Student: The target is an HPt domain-containing protein from Rheinheimera, possibly just one domain of it, and the binder is a nanobody.

Target sequence: MNKGPALRPLSNRPLLTVEAISLIYGESDAGLIIDTLKQFRAEALGYVIQIDKLWRTGAFDDITRYVHSLKTMAAMVGAERMARLCQVFERQLKTRDMVEAQRSYPVFEVVWAETLAEVDKCILADGEASSDAE

Starting nanobody: QVQLVESGGGLVQAGGSLRLSCTASGRTFDITDWAWFRQAPGKEREFLATVSLNDDEPYYMDSVKGRFTISRDKGKNTVYLQMDSLKPEDTAVYYCTALTIDPPIRVYWGQGTQVTVSS

Folding the sequences together gives this model.
């Protein structure tokens, strides 16, 4: 069933908007922005690995806290598509709407992979230039 | 298919050190990240550290920062966790994980290795 606009706007949201880091953290130094992305990448990876384990073992009641944390972390670094998806997925889990949660999980996997790839592009590009040789 | 085998666990006195190893076999060329977790009796599984294979950049959670070091063997499919200044609260089963980024994302887990720190 198409539930209206809850999941449809995901394709309208950017995968990563690094300018949000400047607005949220008050930081415009490119080096510090990249350090923030590195921190996000590592911590979010840990949460995604935990979510995957809990999902595959059917421990659905335990997933919500990790999805909530991931939503917040994604929002704080401008990973808007991931943040919106986590918001929808968290609500489905909390209300035990498991039919919709089952539909959302493959989308979560894809959006995470795309978000990770975009973050890695930003980090690798800056890492090549950040030796103070720019 | 990736299979992970941890080794190096055991009994150690508080203040001591251990080095855990985790070796991957199978279709390992897609692995992009390694991570270590632990689970103490009656507690939730805890994320400890990760390293990206793309740039060998390690990252640590606060609970182990400064005491634990994640590294990997260049040219091998092996990741290590060097654990120094061990405390009784570090007693847990330690798990290695590997991540591939091809959708669907694949997360592989080892069977775990027991670390026991006596006071």
């Amino acid at each position: 069933m198409n539930k209206g606009p809850a999941l449809r706007p995901l394709s309208n949201r950017p995968l990563l908007t690094v300018e949000a880091i400047s607005l949220i953290y008050g930081e415009s130094d490119a080096g510090l922005i990249i350090d923030t992305l590195k921190q996000f990448r590592a911590e979010a990876l840990g949460y995604v690995i935990q979510i995957d384990k809990l999902w595959r073992t059917g421990a659905f009641d335990d997933i919500t806290r990790y999805v909530h944390s991931l939503k917040t972390m994604a929002a704080m670094v401008g990973a808007e598509r991931m943040a919106r998806l986590c918001q929808v997925f968290e609500r489905q889990l909390k209300t035990r709407d498991m039919v919709e949660a089952q539909r959302s999980y493959p989308v979560f996997e894809v959006v995470w992979a795309e978000t990770l790839a975009e973050v890695d592009k930003c980090i690798l590009a800056d890492g090549e230039a950040s030796s103070d040789a720019e | 298919q990736v299979q992970l085998v941890e080794s190096g666990g055991g009994l150690v006195q508080a203040g001591g050190s251990l080095r855990l190893s985790c070796t991957a076999s199978g279709r390992t060329f897609d692995i992009t990240d390694w991570a270590w977790f632990r689970q103490a009796p009656g507690k939730e599984r805890e994320f400890l550290a990760t390293v990206s294979l793309n740039d060998d950049e390690p990252y640590y959670m606060d609970s182990v920062k400064g005491r634990f070091t994640i590294s990997r063997d260049k040219g091998k499919n092996t990741v290590y966790l060097q654990m120094d200044s061990l405390k009784p609260e570090d007693t847990a089963v330690y798990y290695c994980t590997a991540l591939t980024i091809d959708p669907p994302i694949r997360v592989y887990w080892g069977q775990g290795t027991q670390v026991t720190v006596s006071s």

Where do they meet?

Tutor: On a helical face of the target, where hydrophobic L45, I49 and W112 lie among charged residues such as K38, R41, E109 and D120. The nanobody uses its CDR loops and framework residues, including F37, F47 and W109. Numbering is sequential along each chain, not an antibody scheme. All structures and binding effects here are computed, and only experiments could confirm them.

Student: What does P104→H do in the nanobody's CDR3?

Tutor: The candidate scores level with the starting design, which remains the current lead. Proline only grazes target E109, and histidine merely brushes target P106, E109 and V110, suggesting a peripheral position.

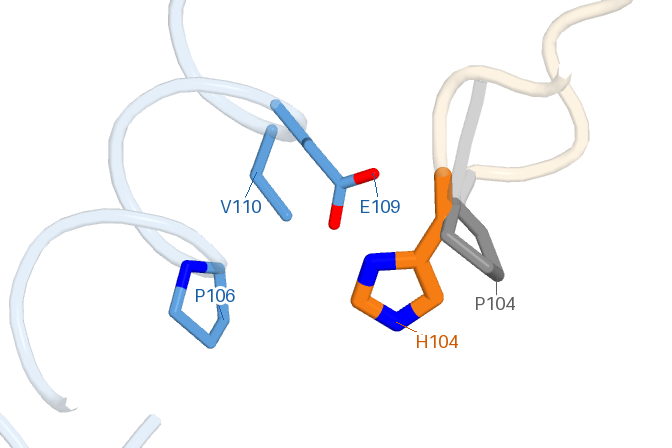
P104→H beside target P106, E109 and V110, with the old side chain gray, the new one orange and target residues blue, as in all the close-ups. Dashes in these pictures mark polar contacts in a single prediction; the text counts only contacts that most of the models share.

Student: What about D33→E in CDR1, with T50→L and S52→Q in CDR2?

Tutor: The predicted effect is strongly negative, and the binder cannot be placed reliably. In the current lead, D33 forms a salt bridge with target R41, T50 rests against target A42, and S52 skims R41. All the replacements are larger, so crowding is plausible, but no single mutation can be blamed.

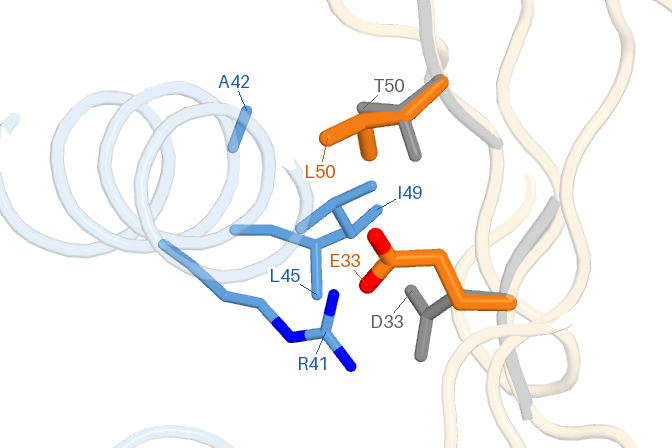
D33→E and T50→L laid onto the earlier pose, near target R41, A42, L45 and I49.

Student: And D55→L in CDR2?

Tutor: It scores far above the current lead and takes its place. Aspartate hardly reaches target I123, whereas leucine nestles against target R41, D120, I123 and L124. It probably gains by covering a hydrophobic patch and removing a negative charge near D120.

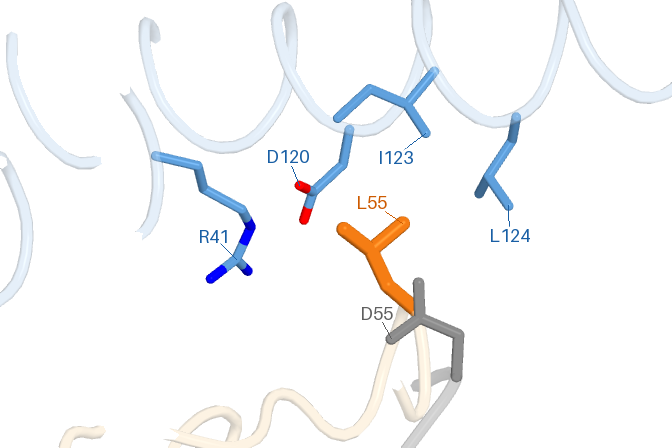
D55→L among target R41, D120, I123 and L124.

Student: Next, N54→S and L55→W in CDR2, with L99→D in CDR3?

Tutor: This scores far below the current lead, with no trustworthy pose. The mutations replace N54, which hydrogen-bonds to target D120, enlarge the leucine just gained, and put a charge where L99 meets target L45. Burying that charge could be costly, though its effect isn't isolated.

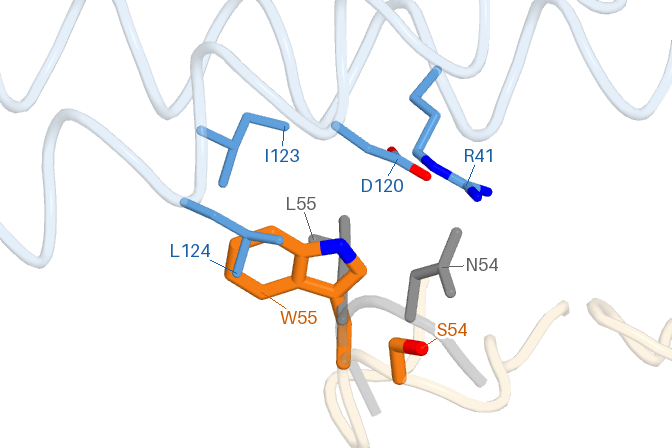
L55→W and N54→S laid onto the earlier pose, near target R41, D120, I123 and L124.

Student: How does N54→V fare alone?

Tutor: The predicted effect is neutral, so the current lead stays. The hydrogen bond to target D120 gives way to hydrophobic contact with target L124, apparently an even trade.

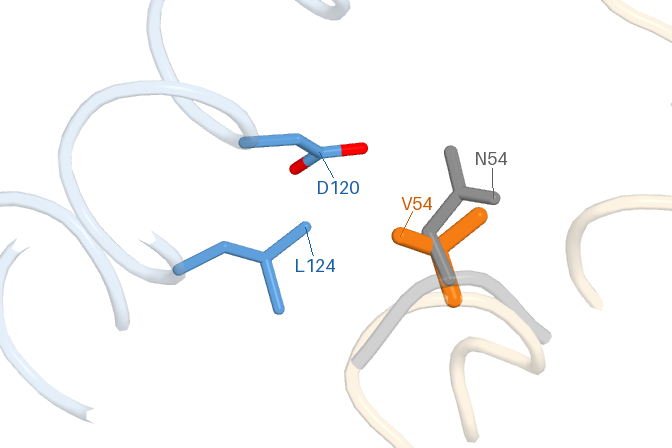
N54→V beside target D120 and L124.

Student: What happens with Y59→D in CDR2?

Tutor: The predicted effect is sharply negative. Tyrosine lies across target Q39 and A42 and hydrogen-bonds to target E43, while aspartate keeps only the A42 contact. Losing the ring's surface and bringing a negative charge near E43 probably both hurt.

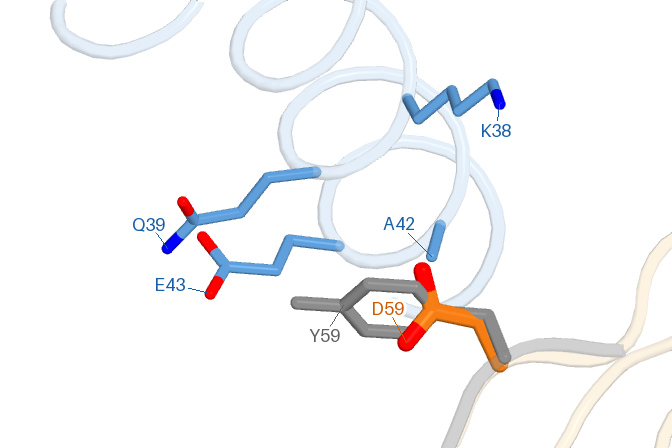
Y59→D near target K38, Q39, A42 and E43.

Student: Suppose N54→A is paired with I101→T in CDR3?

Tutor: The pair scores above the current lead and is carried forward. Yet A54 gives up the hydrogen bond to target D120, and T101 only brushes target A113 and L116, which isoleucine sat against. Binder E44 also loses its hydrogen bond to target Y66. The contacts don't explain this gain.

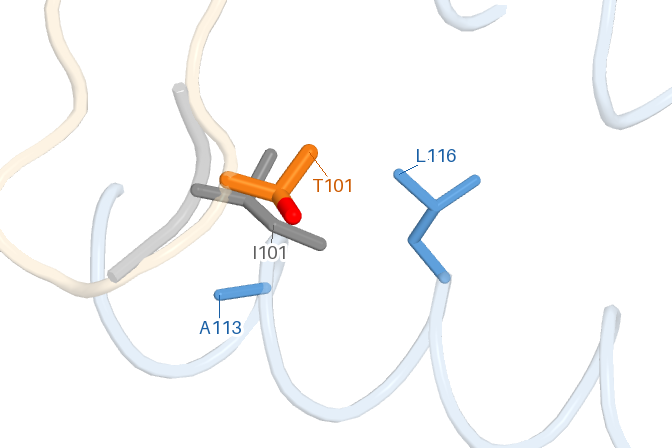
I101→T beside target A113 and L116.

Student: What does I105→R do in CDR3?

Tutor: It scores about the same and isn't kept. Isoleucine leans on target E109 and W112, but arginine finds no lasting partner. Binder T97 picks up contact with target I49, which may compensate.

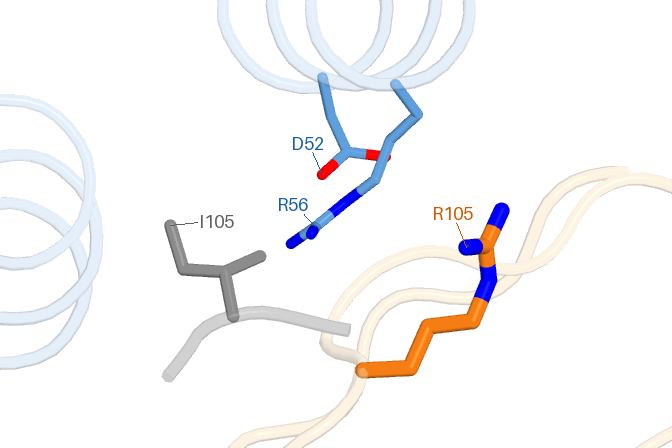
I105→R with the old binder laid onto the new pose, near target D52 and R56.

Student: And D33→N together with L55→F?

Tutor: That candidate falls far below the current lead. N33 still touches target L45, but the salt bridge to target R41 becomes a neutral hydrogen bond. F55 keeps target R41 and I123 and loses L124. Either change could be responsible, and regaining binder E44's bond to target Y66 doesn't rescue it.

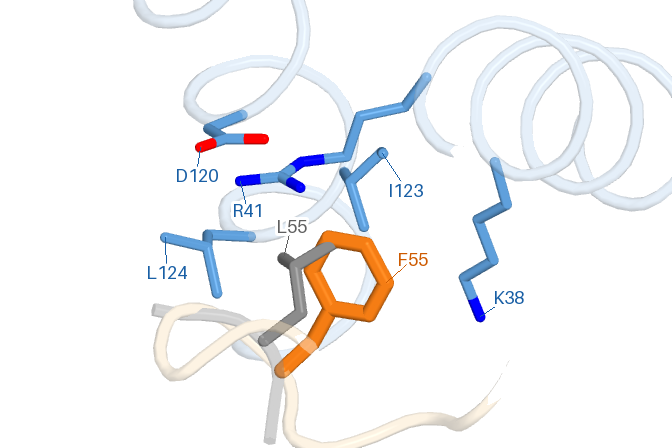
L55→F among target K38, R41, D120, I123 and L124.

Student: What about A35→H in CDR1?

Tutor: The predicted effect is heavily negative, leaving the binding pose uncertain. Alanine makes only glancing contact with target I49. My inference is that there is little room here for a bulky, polar ring: a residue with little contact can still matter by being small.

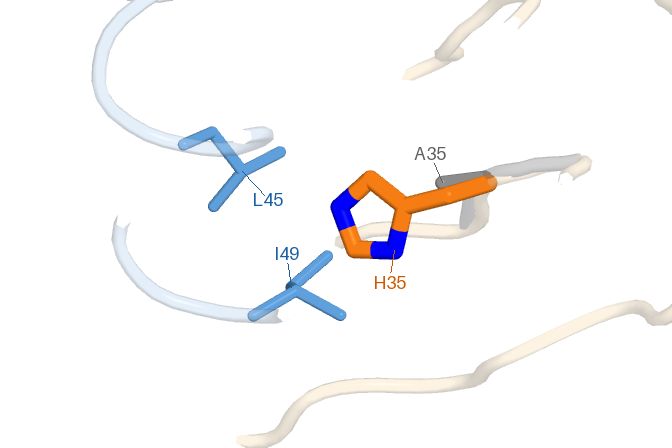
A35→H laid onto the earlier pose, near target L45 and I49.

Student: How do A54→V, L55→G and P104→A do together?

Tutor: They score on a par with the current lead, which stays. Glycine gives up leucine's contacts, but V54 now meets target D120 and L124, and A104 settles against target E109 and V110. Binder I105 also gains a backbone hydrogen bond with target E109. These gains may offset the missing leucine.

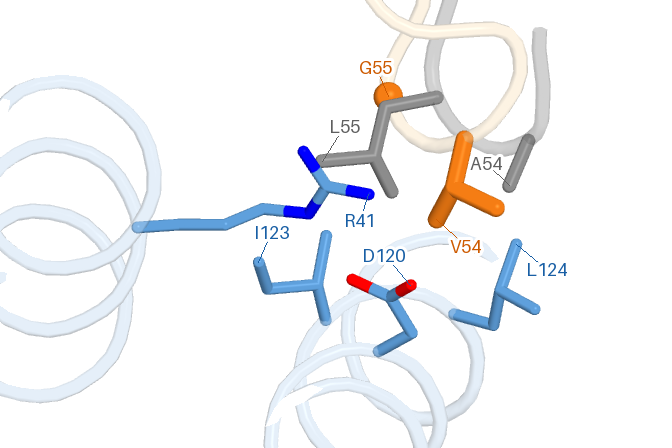
A54→V and L55→G near target R41, D120, I123 and L124.

Student: Then D33→L, L55→Y and T101→I?

Tutor: They score well below the current lead, a large drop with no dependable pose. Leucine cannot form D33's salt bridge with target R41, and tyrosine may be too bulky beside target I123 and L124. Isoleucine at 101 was accommodated earlier, so I suspect the other two more.

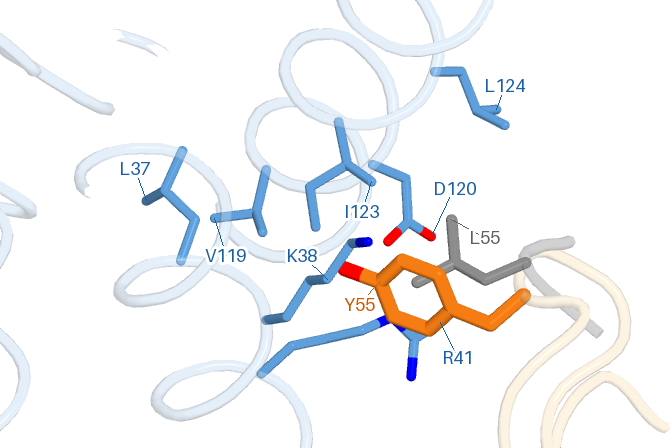
L55→Y laid onto the earlier pose, near target R41, D120, I123 and L124.

Student: What comes of I105→H and V107→H in CDR3?

Tutor: The predicted effect is negative, by a wide margin, despite some new contacts elsewhere. H105 leaves target E109 and W112 and just grazes A113. H107 keeps valine's neighbors, target I49 and D52, but may suit them poorly. Since arginine at 105 lost its contacts without a penalty, 107 is a suspect, though unproven.

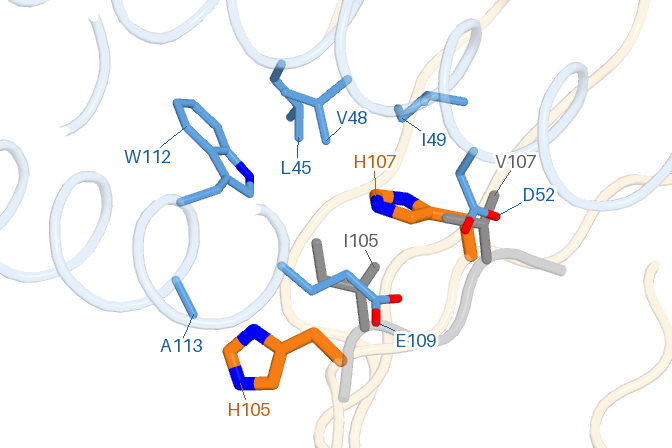
V107→H and I105→H near target I49, D52, E109, W112 and A113.

Student: And L99→V, P104→A and I105→L, all in CDR3?

Tutor: The predicted effect is positive, and this becomes the current lead. V99 keeps target L45 and adds I49, while A104 rests on target E109 and V110. L105 extends beyond target E109 and W112 to V48 and D52, and its backbone hydrogen-bonds to that of E109. The loop seems to fit more closely, but the credit belongs to the set.

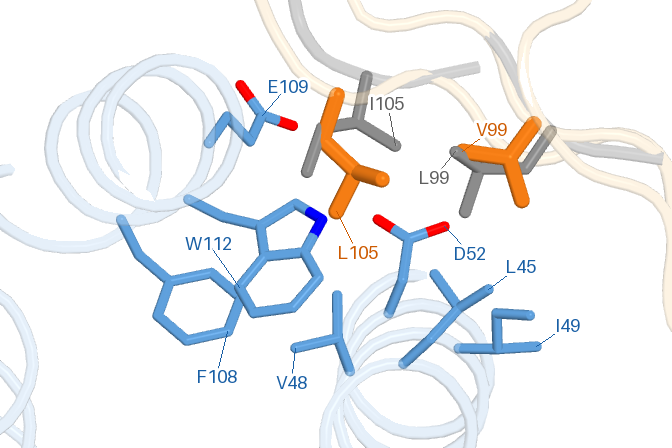
I105→L and L99→V among target L45, V48, I49, D52, E109 and W112.

Student: What does E57→D do in CDR2?

Tutor: It scores much the same, so glutamate stays. The shorter aspartate loses some packing against target K38 but keeps the salt bridge, suggesting that charge matters more than length here.

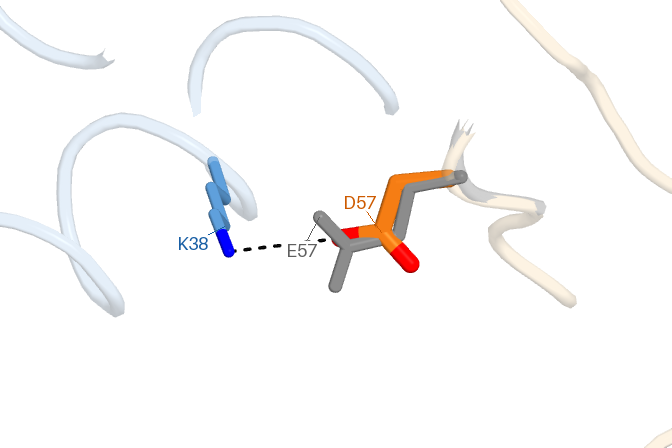
E57→D beside target K38.

Student: How about A104→W?

Tutor: The predicted effect is negligible, and alanine stays. Tryptophan touches the same target residues, E109 and V110. Binder R106 gains a salt bridge with target E109, while binder L105 loses target D52. Position 104 appears to have room for bulk without profiting from it.

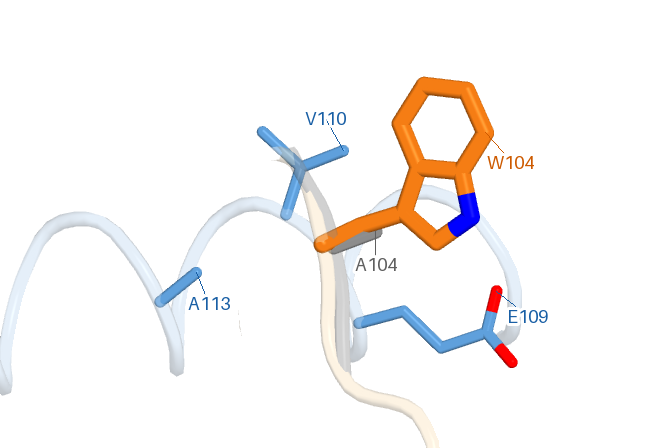
A104→W beside target E109, V110 and A113.

Student: And D33→Y with A104→N?

Tutor: This scores far below the current lead. Y33 keeps target L45, reaches L116 and hydrogen-bonds to D120, but the salt bridge to target R41 is gone. N104 loosens contact with target E109 and V110, and binder V99 loses target L45. Because 104 has tolerated varied residues, losing D33 is the likelier cause.

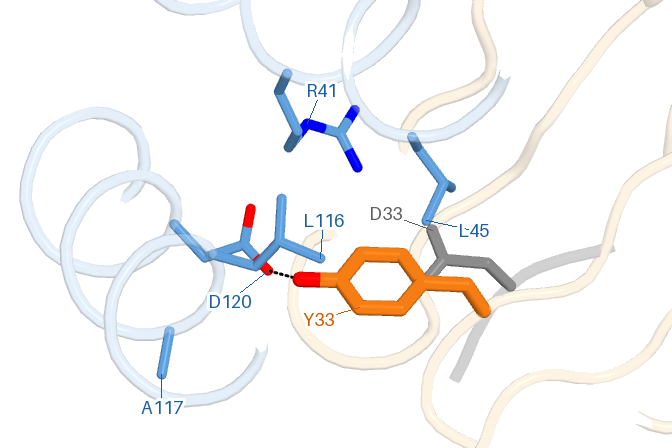
D33→Y among target R41, L45, L116, A117 and D120.

Student: Which design comes out best overall?

Tutor: The one carrying N54→A, D55→L, L99→V, I101→T, P104→A and I105→L. It scores far above the start, and its interface is predicted with confidence.

Final nanobody: QVQLVESGGGLVQAGGSLRLSCTASGRTFDITDWAWFRQAPGKEREFLATVSLALDEPYYMDSVKGRFTISRDKGKNTVYLQMDSLKPEDTAVYYCTAVTTDPALRVYWGQGTQVTVSS

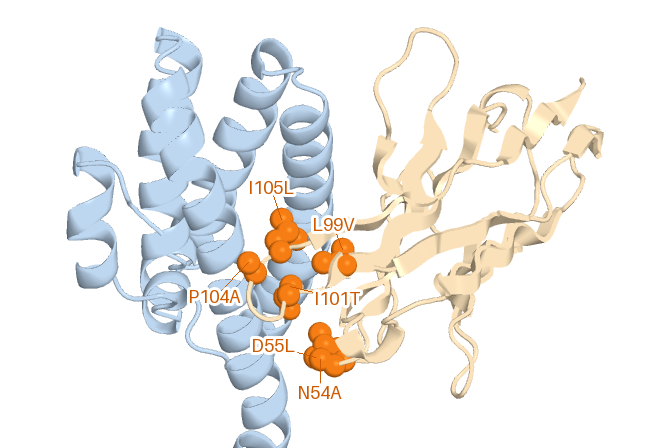
The whole final complex, with the target pale blue, the binder pale orange and side chains that differ from the start as orange spheres.

Student: So what does this target want from a binder?

Tutor: The predictions favor hydrophobic coverage with well-placed charges around it. Binder F37, V99, V107 and W109 surround target I49, and L105 reaches target V48 and W112. Leucine at binder 55, against target I123 and L124, gives the clearest single gain. Tyrosine at binder 59 suits target Q39, A42 and E43, and either acidic residue at 57 pairs with target K38. Aspartate at binder 33, facing target R41, looks worth keeping: every candidate replacing it scores far lower, though each carries other mutations.

The predictions also favor keeping binder 35 small, while 54 and 104 allow more freedom. They argue against histidine at 35 and aspartate at 59. On weaker evidence, from combined mutations, they discourage aromatic rings at 55, a charge at 99, and paired histidines at 105 and 107.